A binder for this site on an Fe2OG dioxygenase domain-containing protein from unclassified Caudoviricetes had to cover a largely nonpolar surface, formed by a helix and neighboring strands, while accommodating the charged groups at its rim. Variants of a minibinder were each compared with the best design so far, called the template. All structures and changes in binding were computed, and none was checked by experiment.

The target sequence was: MPKALREVLWALAPDIERCPLGEVCVNRYEPGTGMPEHIDRAYYRHNMVIALNDDGDGIEISGVFHQDRPGEGVVFPIKSEPHGVPPVSKRRYVLIYLYN

The starting design, and first template, was: LKQSDAEGNGISMLVKDDILTINVSIDGVKIFMDFDLLADDDAGTTHVVEFPSGKVLRNATGDQVAKIYDATRAGTLDEEQIEKDFNVKFEDN

Structure prediction before any mutation:
């Protein structure tokens, strides 16, 4: 990630009370790729995943599909829920904030 | 992240054709950004900040945008001090 983009995204991160921001990244999925269902084993307490595209793709959380809504972003700070990304139809970007 | 309220404050983020567009409106400060997500750097990317006074900072760096945003959110924005600290000259809009 370019340094300038990272600095801007860090500054724009929503506050989570008592949980300081620990990391920011932008992930890219190429068409036909996804992420197998898993539970995060990261050191962080909360993940905030913000979809940036509106192409009909999304994320599956506990068996429920959440279609991307770039104007309304899907935020799920729950580390204990199984989640995955079904293979995407077009290149898809997500913004991820990780909180301690 | 998208957020708006009754005062017209908000942040919008959208990717189209691998360009991430970020627009911020907060307490009279407006920030306009585009990022090419396929580029290895952000050379040639220009950030624009419009201040409540109507003054404009063009070609702001990401660090400058972040500092302006933080100061605005904290209620401590001082346009004259920023002009001095950044060693820049704001433009009239």
């Amino acid at each position: 990630m370019p340094k300038a983009l990272r600095e801007v995204l860090w500054a724009l991160a929503p506050d989570i009370e008592r949980c300081p921001l620990g990391e920011v990244c932008v992930n890219r999925y190429e068409p036909g790729t996804g992420m197998p269902e898993h539970i995060d084993r990261a050191y962080y307490r909360h993940n905030m995943v913000i979809a940036l595209n509106d192409d009909g793709d999304g994320i599956e959380i506990s068996g429920v599909f959440h279609q991307d809504r770039p104007g309304e972003g899907v935020v799920f700070p729950i580390k204990s829920e199984p989640h995955g990304v079904p293979p995407v139809s077009k290149r898809r970007y997500v913004l991820i904030y990780l909180y301690n | 992240l998208k957020q708006s309220d009754a005062e017209g404050n908000g942040i919008s983020m959208l990717v189209k054709d691998d360009i991430l567009t970020i627009n911020v409106s907060i307490d009279g400060v407006k920030i306009f950004m585009d990022f090419d997500l396929l580029a290895d750097d952000d050379a040639g990317t220009t950030h624009v900040v419009e201040f409540p006074s109507g003054k404009v900072l063009r070609n702001a760096t990401g660090d400058q945008v972040a500092k302006i945003y933080d100061a605005t959110r904290a209620g401590t924005l001082d346009e004259e001090q920023i002009e001095k600290d950044f060693n820049v000259k704001f433009e009239d809009n």

Residues below belong to the binder unless assigned to the target. Initially, Met13, Val15 and Leu20 gathered around target Leu52, while Met33, Phe35, Val65 and Tyr69 lay against the target helix. Asp18 and Arg73 formed salt bridges with target Arg91 and Asp15, respectively.

The first variant changed aspartate 63 to glutamate and arginine 73 to proline, and ranked far worse. The backbone of Asp63 had hydrogen-bonded to target Glu7, but Glu63 made no lasting contact, and Pro73 could not replace the salt bridge. Val65 and Tyr69 also left the target helix. Proline lacks an amide hydrogen and may have disturbed the binder helix carrying all these residues.

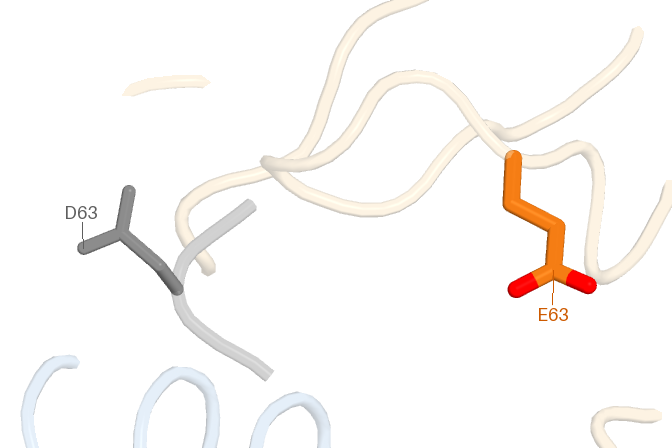
Aspartate 63 to glutamate, with the old binder overlaid on the new pose, the old side chain gray and the new orange; target residues, blue in close-ups, are too distant to appear. Throughout, dashed lines are the polar contacts of just the one model drawn; the description keeps to bonds found in a majority of the models.

Swapping aspartate 18 to glycine and tyrosine 69 to methionine lowered predicted affinity. Glycine gave up the salt bridge to target Arg91 and the hydrogen bond to target Tyr93, a ring it now only grazed. Met69 kept target Leu12 but exchanged target Ala11 for Val8, and Arg73 lost its salt bridge. Weaker polar anchoring was a plausible cause.

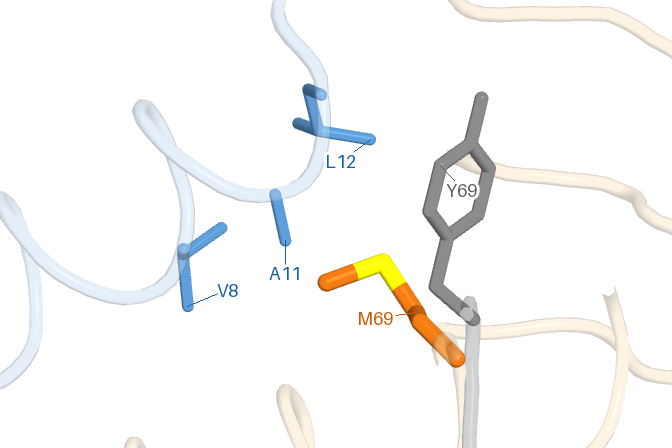
Tyrosine 69 to methionine, beside target Val8, Ala11 and Leu12.

Changing leucine 1 to isoleucine and alanine 39 to lysine gave a better predicted binder. Leu1 had rested on target Pro14 and Ile50, whereas Ile1 found no steady partner, and Lys39 merely brushed target Pro2, as alanine had. These contacts did not explain the gain. Elsewhere, however, Leu20 reached target Leu5, Phe35 reached target Ala4, and Asp42 hydrogen-bonded to the backbone of target Lys3. This variant became the template.

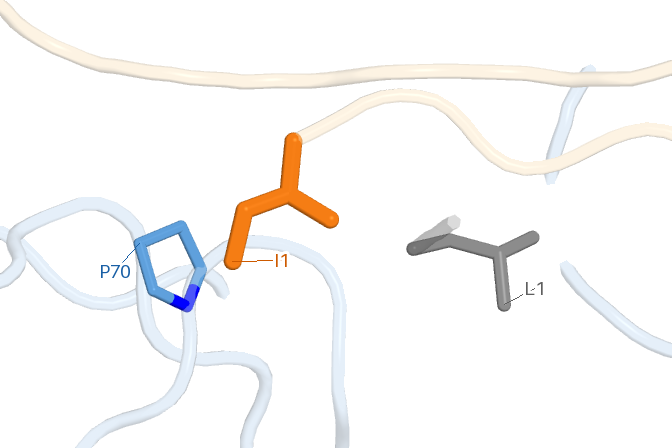
Leucine 1 to isoleucine near target Pro70, with the old binder overlaid on the new pose.

A variant with valine 15 to phenylalanine and phenylalanine 35 to glutamine was strongly disfavored by the calculation. Phe15 still touched target Leu52 and Tyr93 but lacked valine's backbone hydrogen bond to that leucine. Gln35 kept target Leu5 while losing target Ala4 and Val8. The pose shifted, and Met13 left target Leu52 and Leu95. Extra bulk at the strand and a polar amide on the nonpolar helix face could each have contributed.

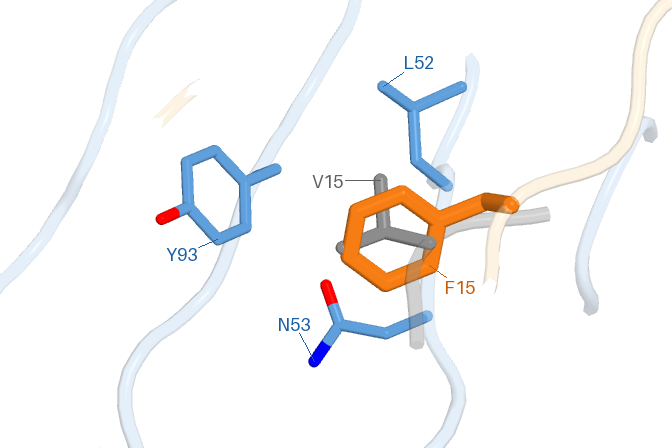
Valine 15 to phenylalanine, with target Leu52, Asn53 and Tyr93.

Predicted affinity fell sharply with glycine 62 to aspartate and aspartate 63 to alanine. Gly62 had skimmed target Ala4, Glu7 and Val8, but Asp62 skimmed only the alanine. Ala63 lost the backbone hydrogen bond to target Glu7, and Val65 left target Val8. A carboxylate at position 62 may have been hard to fit so near the target helix and its glutamate.

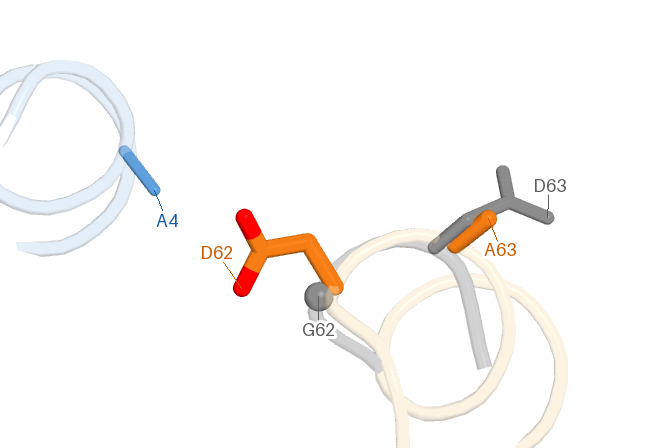
Glycine 62 to aspartate and aspartate 63 to alanine near target Ala4, with the old binder overlaid on the new pose.

Together, aspartate 40 to glycine and alanine 66 to glutamate were predicted to diminish binding greatly. Neither original residue had more than grazed the target. Glu66, however, placed a negative charge beside target Glu7, and Asp42 lost its hydrogen bonds to the backbone of target Lys3 and Ala4. Charge repulsion, a looser glycine-containing loop, or both could have been responsible.

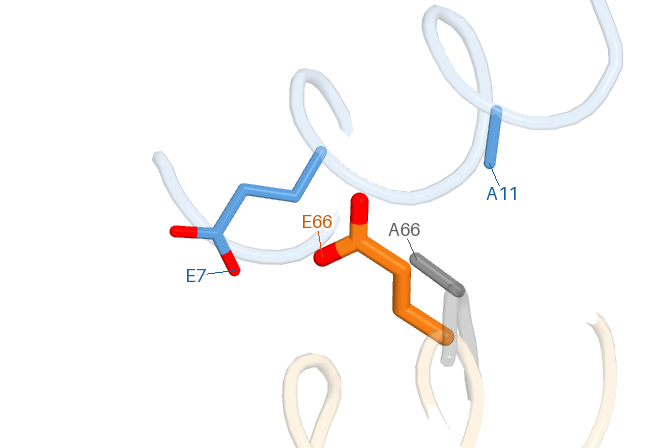
Alanine 66 to glutamate, next to target Glu7 and Ala11.

The variant carrying leucine 38 to phenylalanine and aspartate 63 to asparagine ranked much worse. Asn63 preserved the backbone hydrogen bond to target Glu7 and removed the like-charge pairing, which looked harmless. Phe38 settled against target Arg28, which leucine had scarcely reached, while Asp18 moved its salt bridge from target Arg91 to Arg28 and Leu14 left target Pro70. The larger ring may have rearranged this edge of the interface.

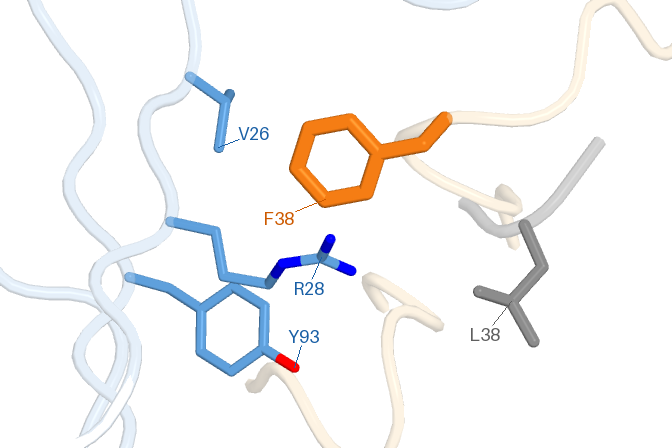
Leucine 38 to phenylalanine among target Val26, Arg28 and Tyr93, with the old binder overlaid on the new pose.

Swapping valine 15 to asparagine and leucine 37 to arginine produced a far poorer predicted binder. Asn15 retained valine's contacts and added a backbone hydrogen bond to target Asn53, while Arg37 extended beyond target Tyr93 to Leu5 and Val26. Phe35 lost target Ala4. The added contacts put polar and charged groups in nonpolar surroundings, where shedding water probably cost more than it returned.

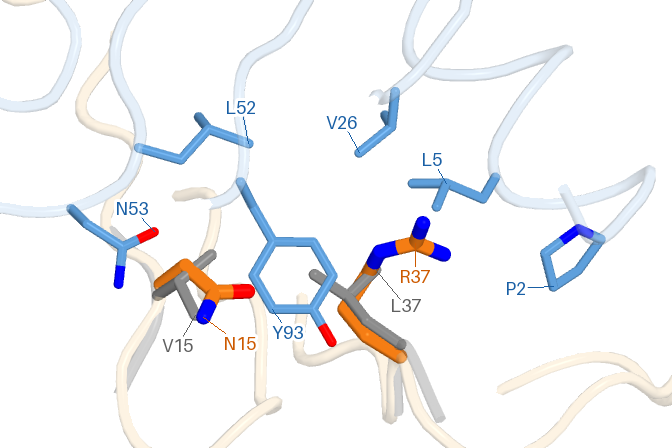
Valine 15 to asparagine and leucine 37 to arginine, with target residues including Leu5, Val26, Leu52 and Tyr93.

The calculation heavily disfavored methionine 13 to leucine combined with glycine 62 to alanine. Methionine had spanned target Leu52 and Leu95, whereas the shorter, branched leucine reached only Leu52. Ala62 pressed against target Ala4, but Asp63 lost its hydrogen bond and Val65 its contact with target Val8. With losses at both strand and helix, this variant alone could not separate the swaps.

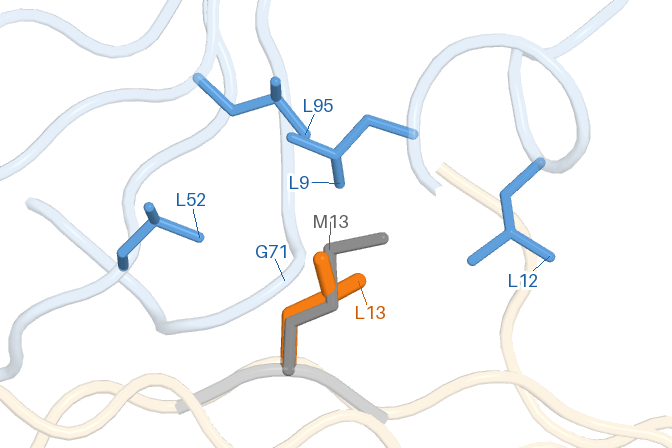
Methionine 13 to leucine, with target Leu9, Leu12, Leu52, Gly71 and Leu95.

With leucine 20 to valine and aspartate 41 to leucine, the design ranked far worse. Leu20 had bridged target Leu5 and Leu52, while Asp41 had only brushed target Pro2. The variant could not be placed reliably on the target, so its contacts were unknown. Valine may have been too short to link the target's helix and sheet.

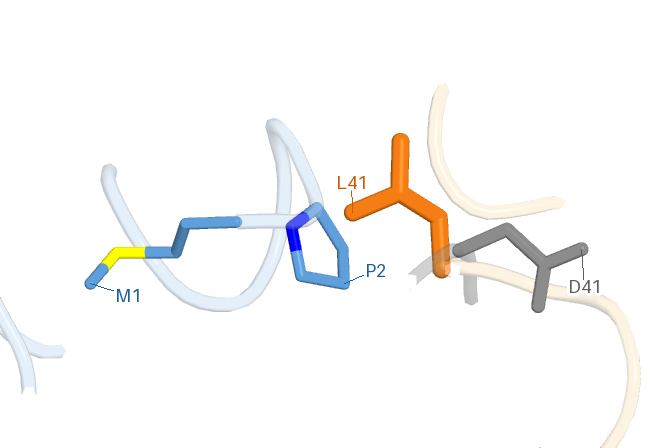
Aspartate 41 to leucine, near target Met1 and Pro2.

Predicted affinity was also much lower after changing leucine 20 to isoleucine and arginine 73 to leucine. Ile20 still met target Leu5 and Leu52, but Leu73 offered nothing in place of the salt bridge to target Asp15. Phe35 lost target Val8, and Asp63 lost its hydrogen bond. Either the missing charge or isoleucine's branching close to the backbone might have unsettled the fit against the target helix.

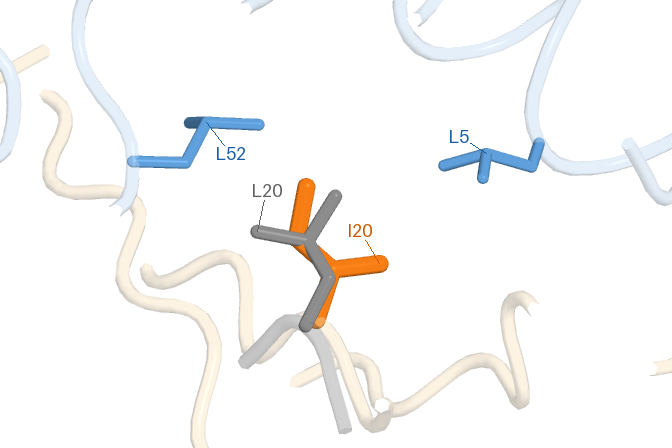
Leucine 20 to isoleucine, with target Leu5 and Leu52.

Swapping isoleucine 1 to methionine and glutamine 3 to phenylalanine was predicted to boost binding. Neither old residue had held a steady contact. Met1 now lay on target Pro14 and Met48, and Phe3 on target Pro14 and Ile50, while their backbones hydrogen-bonded to those of target Gly73 and Gly71, respectively. Although Val24 left target Leu12, the flexible thioether chain and aromatic ring apparently anchored a loose terminus on a nonpolar patch. Both swaps were carried forward in the new template.

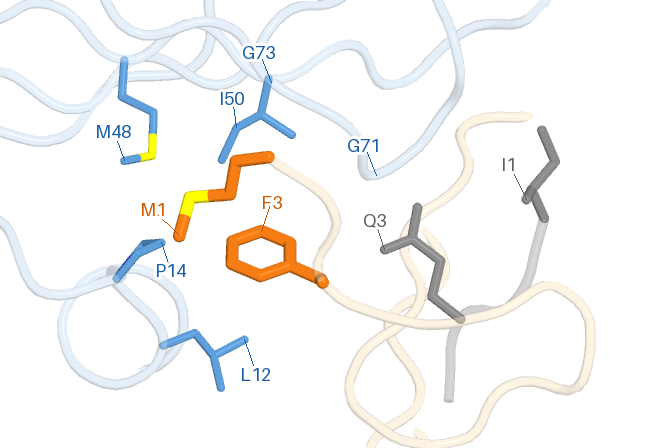
Isoleucine 1 to methionine and glutamine 3 to phenylalanine near target Pro14, Met48, Ile50, Gly71 and Gly73, with the old binder overlaid on the new pose.

A variant with methionine 1 to lysine and lysine 2 to isoleucine was a poorer predicted binder. Lys1 kept neither methionine's packing nor its backbone hydrogen bond, and Ile2 abandoned the contact with target Glu72. The exchange probably mismatched both positions, offering a charge to the nonpolar patch and a hydrocarbon to the acidic residue.

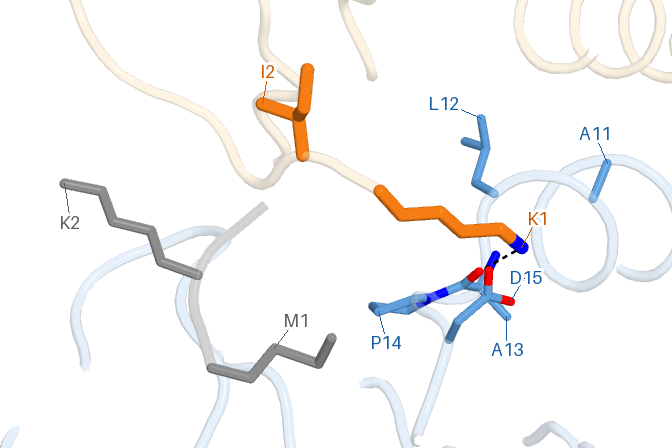
Methionine 1 to lysine and lysine 2 to isoleucine near target Leu12, Pro14 and Asp15, with the old binder overlaid on the new pose.

Alanine 6 to leucine, paired with glycine 62 to alanine, left predicted affinity about unchanged. Previously unengaged, position 6 now covered target Pro14 and Ile50 and formed a backbone hydrogen bond with target Gly71. Phe3 lost target Ile50 and Met1 its bond to target Gly73, so contacts seemed to have been traded. Ala62 sat against target Ala4 and Glu7. The template was retained.

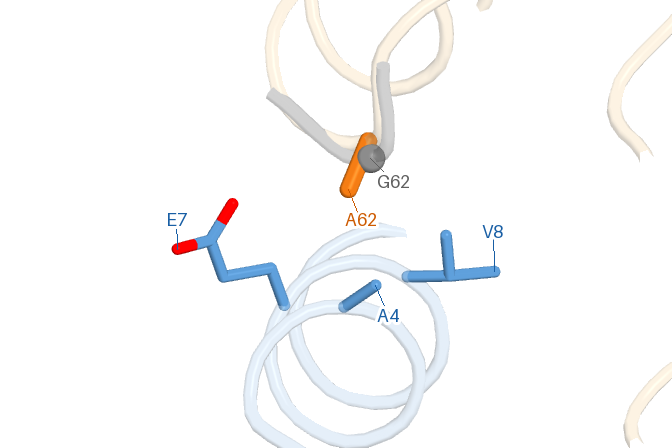
Glycine 62 to alanine, with target Ala4, Glu7 and Val8.

The variant combining aspartate 5 to glutamine with alanine 6 to leucine ranked level with the template, which stayed in place. Where neither old residue had a steady partner, Gln5 touched target Pro14 and hydrogen-bonded to the backbone of target Asp15, and Leu6 covered target Pro14 and Ile50. The terminus slid along, pairing Met1 with target Val75 and Phe3 with target Gly73. The patch appeared to accept different arrangements about equally.

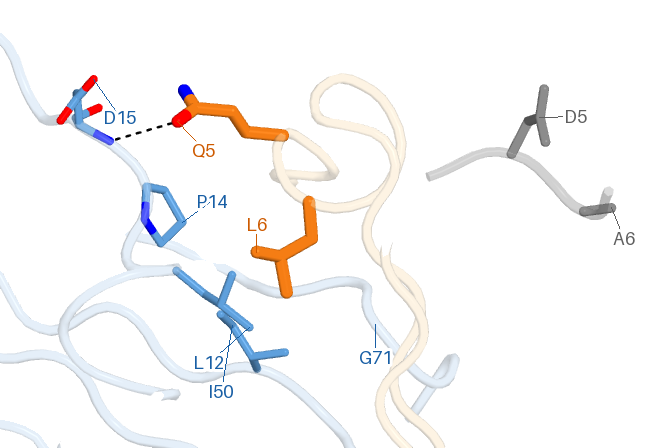
Alanine 6 to leucine and aspartate 5 to glutamine near target Pro14, Asp15, Ile50 and Gly71, with the old binder overlaid on the new pose.

The calculation neither favored nor disfavored aspartate 5 to glutamine together with glycine 62 to alanine, and neither swap was kept. Gln5 now occupied target Pro14 and Ile50 and paired with the backbone of target Gly71, as the terminus slid again. Ala62 met target Ala4 and Glu7, while Val65 left target Val8. This repeated tolerance of Ala62 suggested that Leu13 had caused the earlier large loss, although the template had since changed.

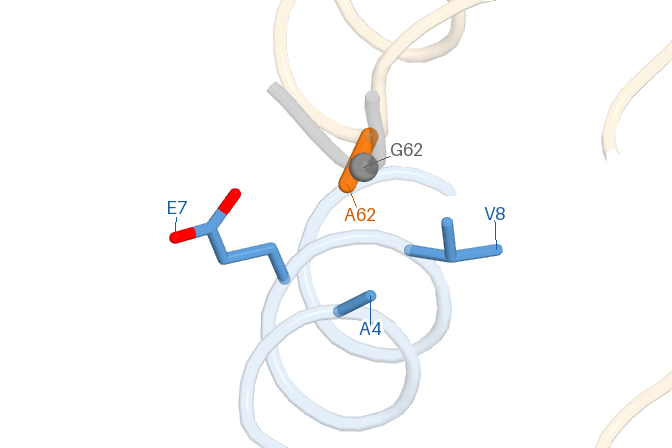
Glycine 62 to alanine in this variant, facing target Ala4, Glu7 and Val8.

Changing phenylalanine 35 to methionine and aspartate 36 to alanine was predicted to diminish binding severely. The ring had covered target Ala4, Leu5 and Val8, but methionine reached only Leu5. Ala36 lost a marginal contact with target Pro2, and the terminus also rearranged. Since glutamine at position 35 had given up the same helix contacts, a broad ring seemed to matter beyond nonpolar character alone.

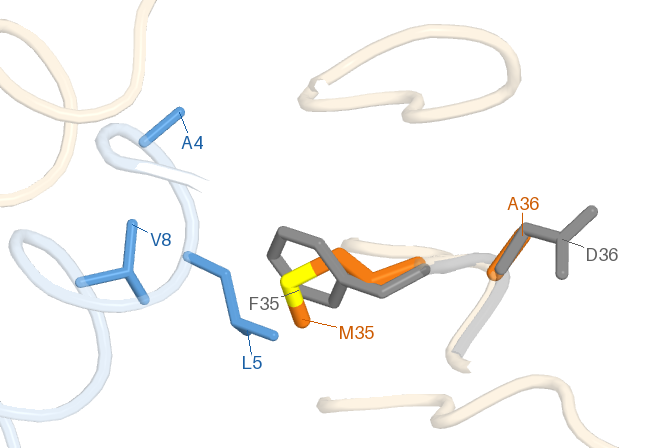
Phenylalanine 35 to methionine and aspartate 36 to alanine, with target Ala4, Leu5 and Val8.

The variant with methionine 1 to leucine and isoleucine 31 to methionine ranked worse. Position 31 had no steady target contact before or after. Leu1 paired with the backbone of target Gly71 instead of Gly73 and lost target Pro14 and Met48, while Phe3 left target Pro14 and Ile50. Methionine's unbranched reach may have seated the terminus better, though an effect of Met31 on the fold remained possible.

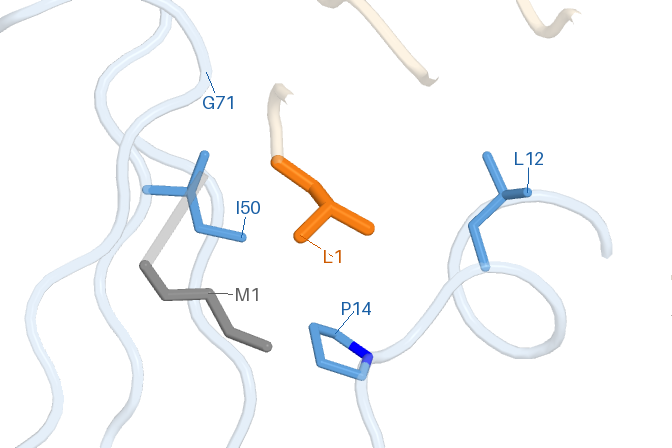
Methionine 1 to leucine near target Leu12, Pro14, Ile50 and Gly71, with the old binder overlaid on the new pose.

The best design overall differed from the start by carrying Met1, Phe3 and Lys39. It was the better predicted binder of the two, with a confidently modelled interface, and its sequence was: MKFSDAEGNGISMLVKDDILTINVSIDGVKIFMDFDLLKDDDAGTTHVVEFPSGKVLRNATGDQVAKIYDATRAGTLDEEQIEKDFNVKFEDN

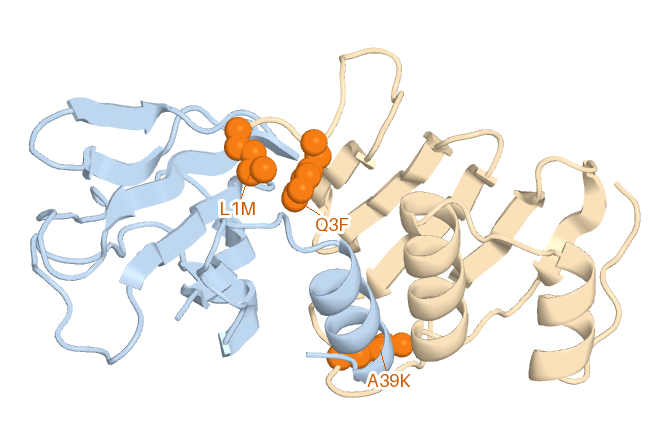
The final complex, with the target pale blue, the binder pale orange and side chains differing from the start as orange spheres.

Because swaps came in pairs, preferences at single positions remained inferences. The predictions favored a nonpolar center: an aromatic ring at position 35 over target Ala4, Leu5 and Val8, a long methionine at 13 spanning target Leu52 and Leu95, a compact valine at 15 with its backbone paired to target Leu52, and leucines at 20 and 37. They also favored Met1 and Phe3 on the patch around target Pro14, Met48 and Ile50, where further contacts from positions 5 and 6 brought no net gain.

At the rim, the predictions favored keeping Asp18 against target Arg91 and Tyr93, Asp42 against the backbone at the start of the target helix, and the binder helix bearing Asp63, Val65, Tyr69 and Arg73 intact, with glycine or alanine at 62. They argued against acidic residues at 62 or 66 near target Glu7, polar or charged groups in the nonpolar center, extra bulk at 15 or 38, and side chains with less reach at 13, 20 or 35.